Side-chain choices in a minibinder against a type I site-specific deoxyribonuclease

The starting design was a 64-residue minibinder set against a bacterial type I site-specific deoxyribonuclease, possibly a single domain of the enzyme.

Target sequence: MERCRISLRSTHTTSPRLVAECVGRKMDSIDKHSLSERDICTKFITPAIVGAGWDVQLQVREEVTFTDGRVIVKGRSTSRGPKKRADYVLYHKPGMPLAVVEAKDNTHSVGDGMQQALAYSHQDCLDVPFAFSSNSDGFLIHDRTGTFPHKEFEVSLDQFPTPKDLWDRNLRWRGINEQAEEIVESDF

Starting design: MRRKIKLSKTTAFELLNMIQNYQRSQQRNEDGDHPFFDIDRIKSLYGEERVDRALEVLRARKRR

In silico complex, binder last:
Amino acid sequence: MERCRISLRSTHTTSPRLVAECVGRKMDSIDKHSLSERDICTKFITPAIVGAGWDVQLQVREEVTFTDGRVIVKGRSTSRGPKKRADYVLYHKPGMPLAVVEAKDNTHSVGDGMQQALAYSHQDCLDVPFAFSSNSDGFLIHDRTGTFPHKEFEVSLDQFPTPKDLWDRNLRWRGINEQAEEIVESDF
Amino acid sequence: MRRKIKLSKTTAFELLNMIQNYQRSQQRNEDGDHPFFDIDRIKSLYGEERVDRALEVLRARKRR
Repeated sequence: MERCRISLRSTHTTSPRLVAECVGRKMDSIDKHSLSERDICTKFITPAIVGAGWDVQLQVREEVTFTDGRVIVKGRSTSRGPKKRADYVLYHKPGMPLAVVEAKDNTHSVGDGMQQALAYSHQDCLDVPFAFSSNSDGFLIHDRTGTFPHKEFEVSLDQFPTPKDLWDRNLRWRGINEQAEEIVESDF
Repeated sequence: MRRKIKLSKTTAFELLNMIQNYQRSQQRNEDGDHPFFDIDRIKSLYGEERVDRALEVLRARKRR
């Protein structure tokens, strides 16, 4: 919503038209249906991820390109599969991905990105245990680790999982806890 | 050089996760656009001796 009047620089009150603009009306709320997918990410999804404690500098990458790692061998040349692009990849630290998030604008349902998120999370692609889909009303979560009570469920924007929670679940899923005990006591 | 450097539990978890990601990526033919680090990068972060020890631990468990 923009400021409405020509002389609106004055922030004073009052007249129905002057202040009309300004204005405790339904025009004070953002109409999500009119926002682009990029706006949805900027205004709702990224803030929800950051609000859950993810470090946007080290733990969040946006518009991540990758291939599924398959090599197509034919004749004397090899080639990779087509490039793909995830809206978000979430990391414990660089080199340790945990999740993919796919965004849609608000004309879609919250889960409309889930098939794409699942494809990107697959072991042939990013090989991460968590896939998320969002249209800014919340997140649909698909949990491959089996450590949440339900394999697939929705949460509100303020209930996005924390980095520590997903990392701990990933460690259980990968079976790393037991292996770590064998190397912690080594003399290096 | 002989320093007694213990790995914290946190560091051990991270090292093992990186090595497992690397090993799984090799099974799928490595992709330079993947977010995984290659073995040389992992060795530069943790030192060759720690990485070699972790590889031994992972290989021994796989043979069971």

All structures and binding effects described here were computed, and none was measured.

The binder's first helix lay along the target's C-terminal helices, with binder A12, F13 and L16 against a largely nonpolar surface formed by target L171, I176, A180 and I183. Farther along, binder E14 paired with target K93, and binder R24 and R28 with target D127. A binder loop carrying P35, F36 and F37 covered the target's Y91 to P97 segment, while the binder's N-terminus and third helix met the end of the target chain. Each design was made from the best one so far, called the baseline, and compared with it.

1. The first substitution was F37L, in the binder loop, where phenylalanine had rested against target P94 and G95. It appeared detrimental to predicted binding, and the baseline stayed. The variant could not be placed reliably, so its contacts were unknown. Proline and glycine offer a shallow surface that plausibly suits a flat ring better than a branched side chain.

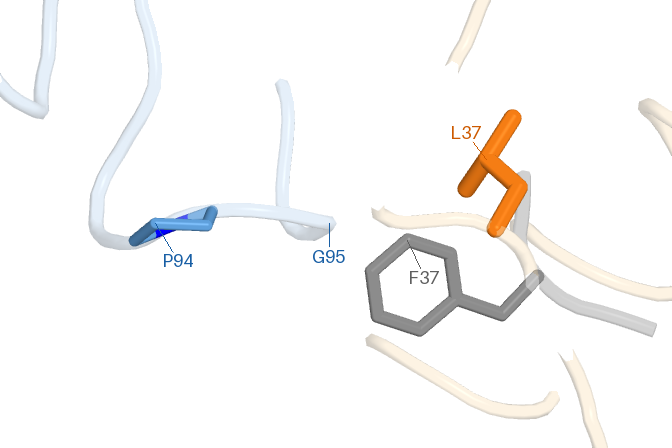
F37L beside target P94 and G95, with the old side chain in gray, the new one in orange and target residues in blue. Here and below, any dashes link polar atoms that lie close in one sampled model; the description keeps to bonds found in a majority of the models.

2. This design combined A12E, F37Q and R61M. Binder A12 had touched target A180 and I183, F37 had covered P94 and G95, and binder R61 had lain against E178 and Q179 while forming a salt bridge with E182. The computed binding call was a large loss, and the design was dropped. No dependable complex emerged. A charge on a nonpolar surface, a missing ring and a lost ion pair were all possible causes.

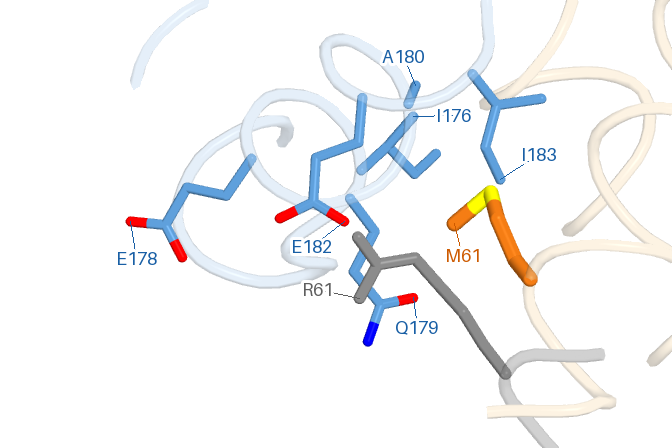
R61M with target I176, E178, Q179, A180, E182 and I183.

3. R24K and L58F came together. Binder R24 had paired with target D127 while lying against the like-charged R174, and binder L58 had touched target Q179. The prediction for the pair was unfavorable, so neither was kept. The binding arrangement was uncertain. Lysine retains the charge but not arginine's reach, and phenylalanine needs more room than leucine, so either might have disturbed the fit.

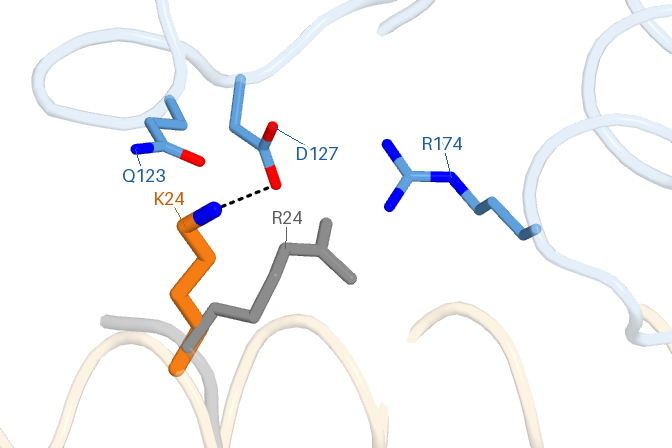
R24K near target Q123, D127 and R174.

4. F13L changed a first-helix residue that had sat among target L171, I176, N177 and A180. Upon this substitution, the complex was predicted to form far more readily, and the design became the baseline. Leucine touched the same target residues. Elsewhere, binder K9 drew against target E181, binder N17 and Q20 left I176, and Q20 lost its hydrogen bond to Q179. These contacts did not explain so large a gain, though a smaller nonpolar side chain may have let the helix settle more comfortably.

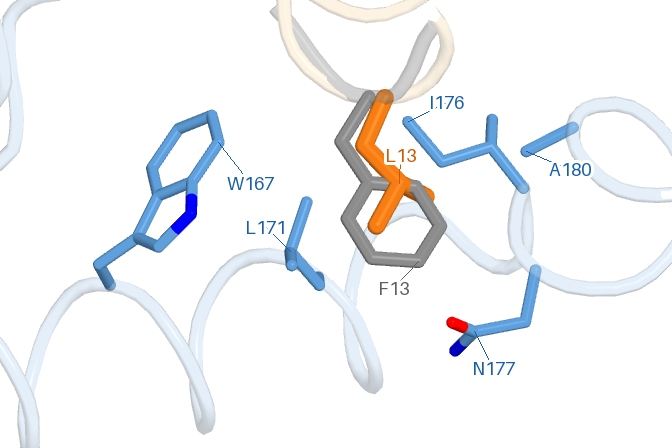
F13L among target W167, L171, I176, N177 and A180.

5. E14K, Q20G and R28Q all altered the first helix. Binder E14 had a hydrogen bond to target H92, a salt bridge with K93, and contact with M96 and W167. Binder Q20 had touched R174, and R28 had bonded to the Q123 backbone, touched D124 and paired with D127. The variant was expected to lose a great deal of affinity and was set aside. It had no trustworthy placement. Charge reversal beside target K93, a helix-weakening glycine and the loss of arginine's charge could each have contributed.

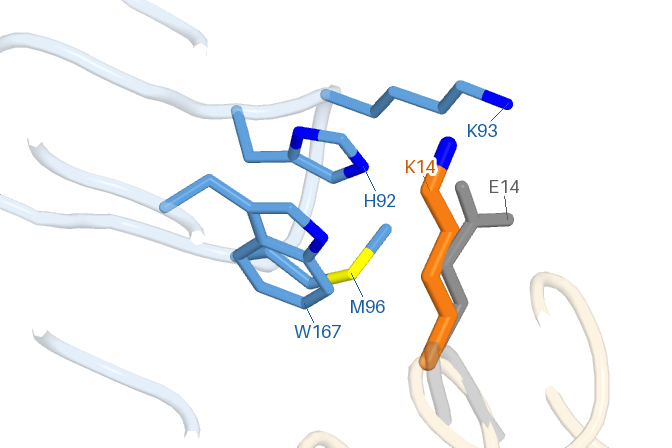
E14K near target H92, K93, M96 and W167, with the variant laid onto the earlier design's pose.

6. P35Q replaced a loop proline that had nestled against target Y91, P97 and L126. It appeared inconsequential for predicted binding and was not adopted. Glutamine kept the L126 contact, gave up P97 and hydrogen-bonded to Y91. The new polar interaction may have roughly repaid the lost nonpolar contact.

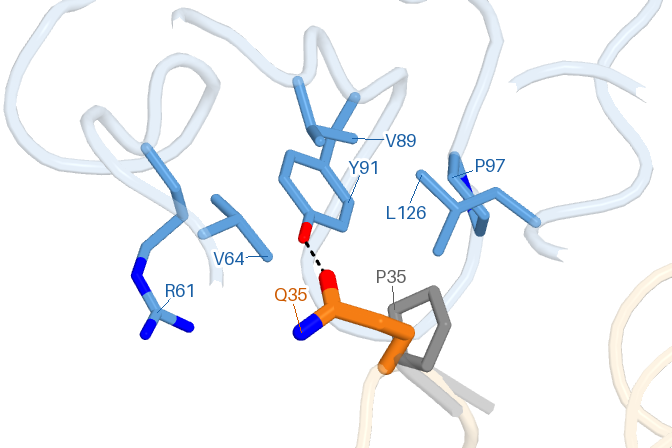
P35Q with target R61, V64, V89, Y91, P97 and L126.

7. E14Q exchanged an acid for its amide at the binder position that had paired with target K93 and touched H92, M96 and W167. The modelled binding call was a loss, leaving the baseline unchanged. Glutamine retained the H92 hydrogen bond and the same neighbors, and binder F36 gained contact with target L126, but the salt bridge was gone. Because the two side chains are so similar in shape, the negative charge itself probably mattered, which also fitted the result of design 5.

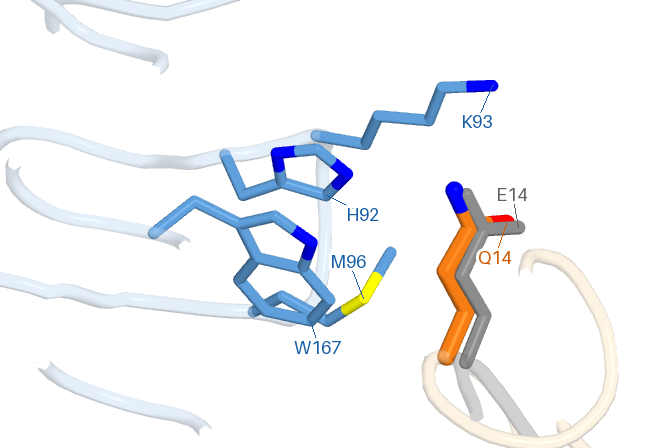
E14Q beside target H92, K93, M96 and W167.

8. N17K was paired with R28E. Binder N17 had touched target W167, and binder R28 had engaged target Q123, D124 and D127. The computed effect was strongly unfavorable, and both were discarded. The model gave no reliable view of the complex. Glutamate facing the target's aspartates would be expected to repel them, but the lysine at binder position 17 might also have been responsible.

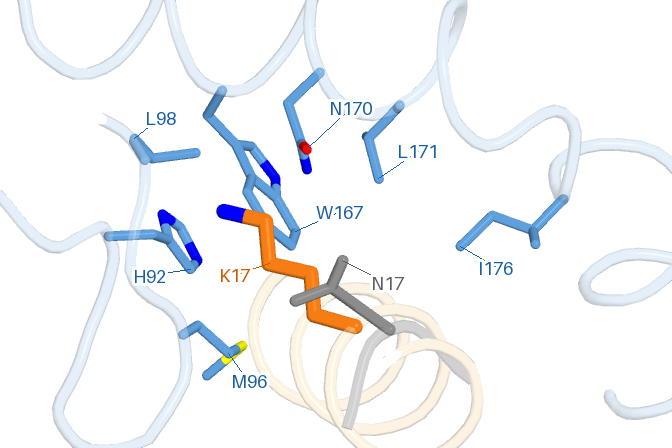
N17K near target H92, M96, L98, W167, N170, L171 and I176, with the variant laid onto the earlier design's pose.

9. This design carried K9R and N17F. Binder K9 had formed a salt bridge with target E181, and N17 had leaned on W167. With both substitutions, the complex was predicted to form about as readily, so the baseline stood. Arginine kept the bridge and added a hydrogen bond to target N177. Phenylalanine spread across target M96, W167, N170 and R174, and binder V57 reached I183. The wider contact brought no evident benefit, a reminder that touching more of a target need not improve a design.

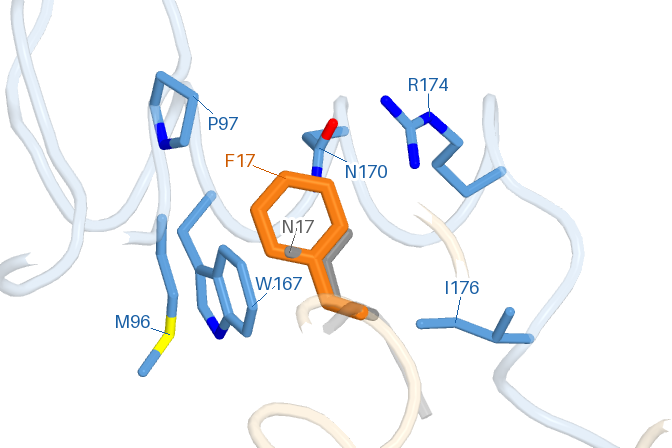
N17F among target M96, P97, W167, N170, R174 and I176.

10. K4R and R61K swapped basic residues near the binder's two ends. In the baseline, binder K4 had touched target F188, while binder R61 had bonded to the G175 backbone and rested against Q179. The variant was expected to gain affinity, and it became the baseline. R4 formed a salt bridge with target D187 and a hydrogen bond to the F188 backbone, whereas K61 kept only the Q179 contact. Binder L7 also met D187, and binder D31 paired with target R80. A better hold on the acidic target tail was a plausible reason, although neither substitution was tested alone.

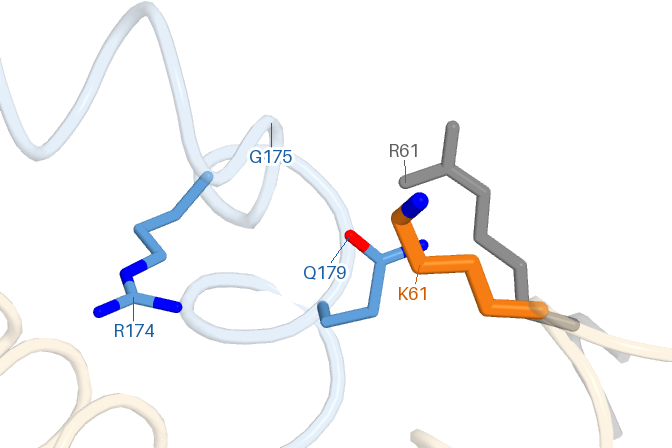
R61K near target R174, G175 and Q179.

11. D33N and F37Y both lay in the binder loop, where D33 had only grazed target T65 and F37 had covered P94 and G95. Together they appeared to make little difference to predicted binding and were not carried forward. N33 made no lasting contact, and Y37 lay over target G95 and P97. Binder N17 gained a hydrogen bond to target N170, while P35 lost touch with L126. Set beside the leucine and glutamine variants, this suggested that position 37 preferred an aromatic ring.

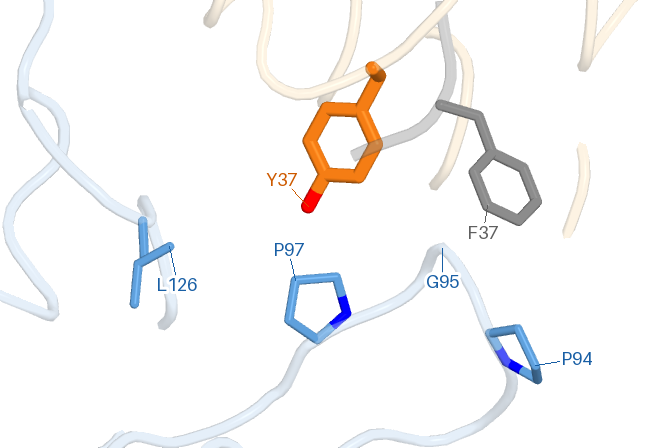
F37Y beside target P94, G95, P97 and L126.

12. L13S, N17S and R50K were made together. Binder L13 had sat among target L171, I176, N177 and A180, N17 had touched W167, and R50 had paired with D187. The predicted binding call was a loss, and the baseline was retained. S13 reached only L171, S17 touched M96 and W167, and K50 had no steady partner. Binder Q20 and N21 gained hydrogen bonds, but R4 and L7 lost theirs to the target tail. Serine was probably too small and polar for the site leucine had filled, though the changes at the tail could also have counted.

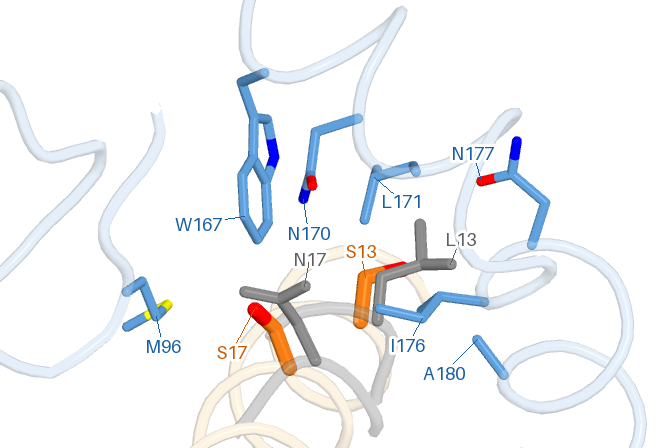
L13S and N17S with target M96, W167, N170, L171, I176, N177 and A180.

13. The next design combined R4K, L16R and D33N. Binder R4 had held target D187 and F188, L16 had lain against I176, Q179, A180 and I183, and D33 had brushed T65. The prediction was markedly unfavorable, and none was kept. No convincing pose was found. Lysine at position 4 and asparagine at 33 had each been accommodated earlier, so suspicion fell mainly on the charged arginine entering a nonpolar patch.

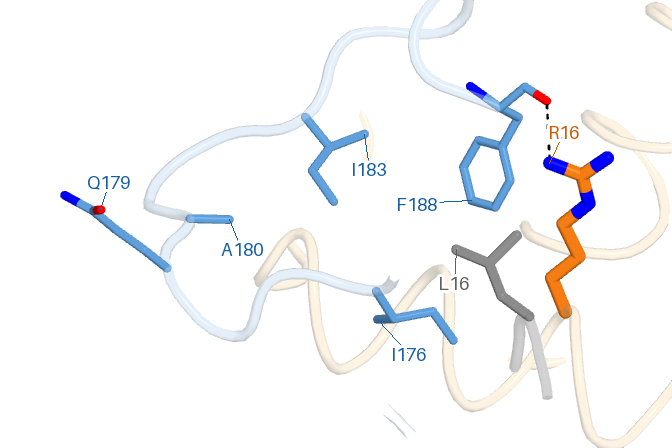
L16R against target I176, Q179, A180, I183 and F188.

14. K9E reversed the charge of the binder residue that had paired with target E181. Upon this substitution, the modelled complex formed less readily, and the baseline held. E9 now sat near the like-charged E181. Binder R4 lost its hydrogen bond to the F188 backbone, and L7 lost its hold on D187. Repulsion probably loosened this end of the interface.

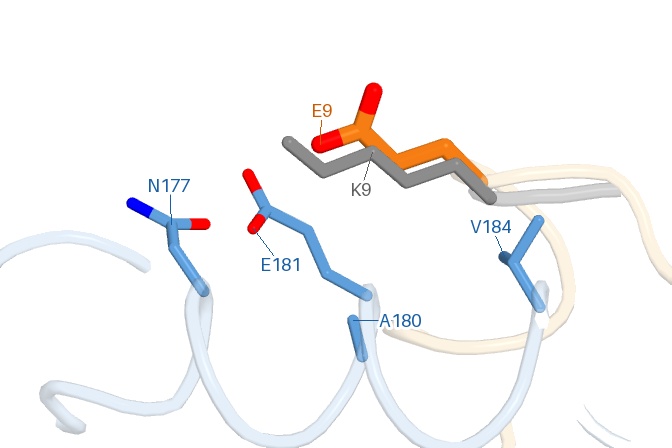
K9E near target N177, A180, E181 and V184.

15. K9L, E30I and D31G changed the first helix and the following loop. Binder K9 had paired with target E181, E30 had touched G69, and D31 had paired with R80. The variant was predicted to gain affinity and became the baseline. L9 lay against target A180, E181 and V184, I30 met D68 and C125, and G31 made a backbone-to-backbone hydrogen bond with T67. Binder D33 gained a salt bridge with target R61, and binder N21 exchanged its hydrogen bond to R174 for one to the G95 backbone. Added nonpolar contact and a closer-fitting loop may have outweighed the lost ion pairs, but no single substitution could be credited.

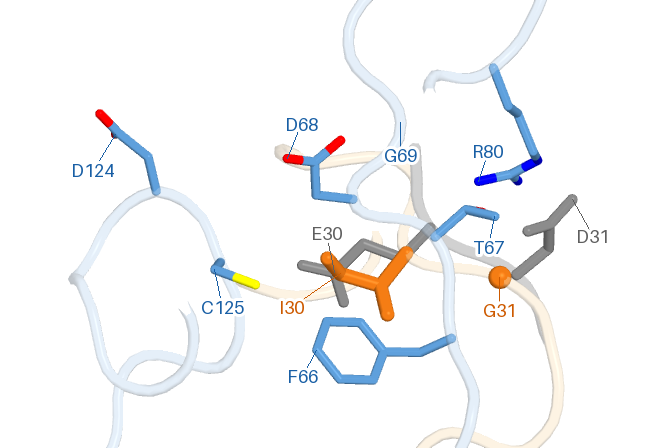
E30I and D31G with target F66, T67, D68, G69, R80, D124 and C125.

Design 15 was the best overall, carrying K4R, K9L, F13L, E30I, D31G and R61K. It was predicted to bind far better than the starting design, with a confidently modelled interface.

Final design: MRRRIKLSLTTALELLNMIQNYQRSQQRNIGGDHPFFDIDRIKSLYGEERVDRALEVLRAKKRR

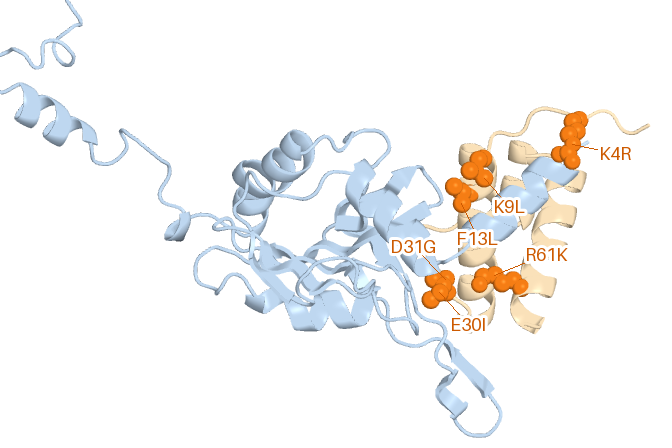
The whole final complex, with the target in pale blue, the binder in pale orange and side chains that differ from the start as orange spheres.

Against this target, the predictions favored a nonpolar face on the binder's first helix, with A12, L13 and L16 covering target L171, I176, A180 and I183. Leucine at position 13 had the clearest support, outperforming phenylalanine in a direct comparison. Position 9 accepted a basic residue or leucine. Around that face, the favored designs kept an acid at 14 for target K93, arginines at 24 and 28 for D127 and D124, and arginines at 4 and 50 near the acidic tail, although the arginines were only varied alongside other changes. In the loop, the predictions favored an aromatic ring at 37 and, as part of a combined change, isoleucine at 30 and glycine at 31, while position 35 tolerated glutamine. They argued against an acid at 9, removing the charge at 14 and leucine at 37. Less certainly, they also argued against charges at 12 or 16, serine at 13 and an acid at 28.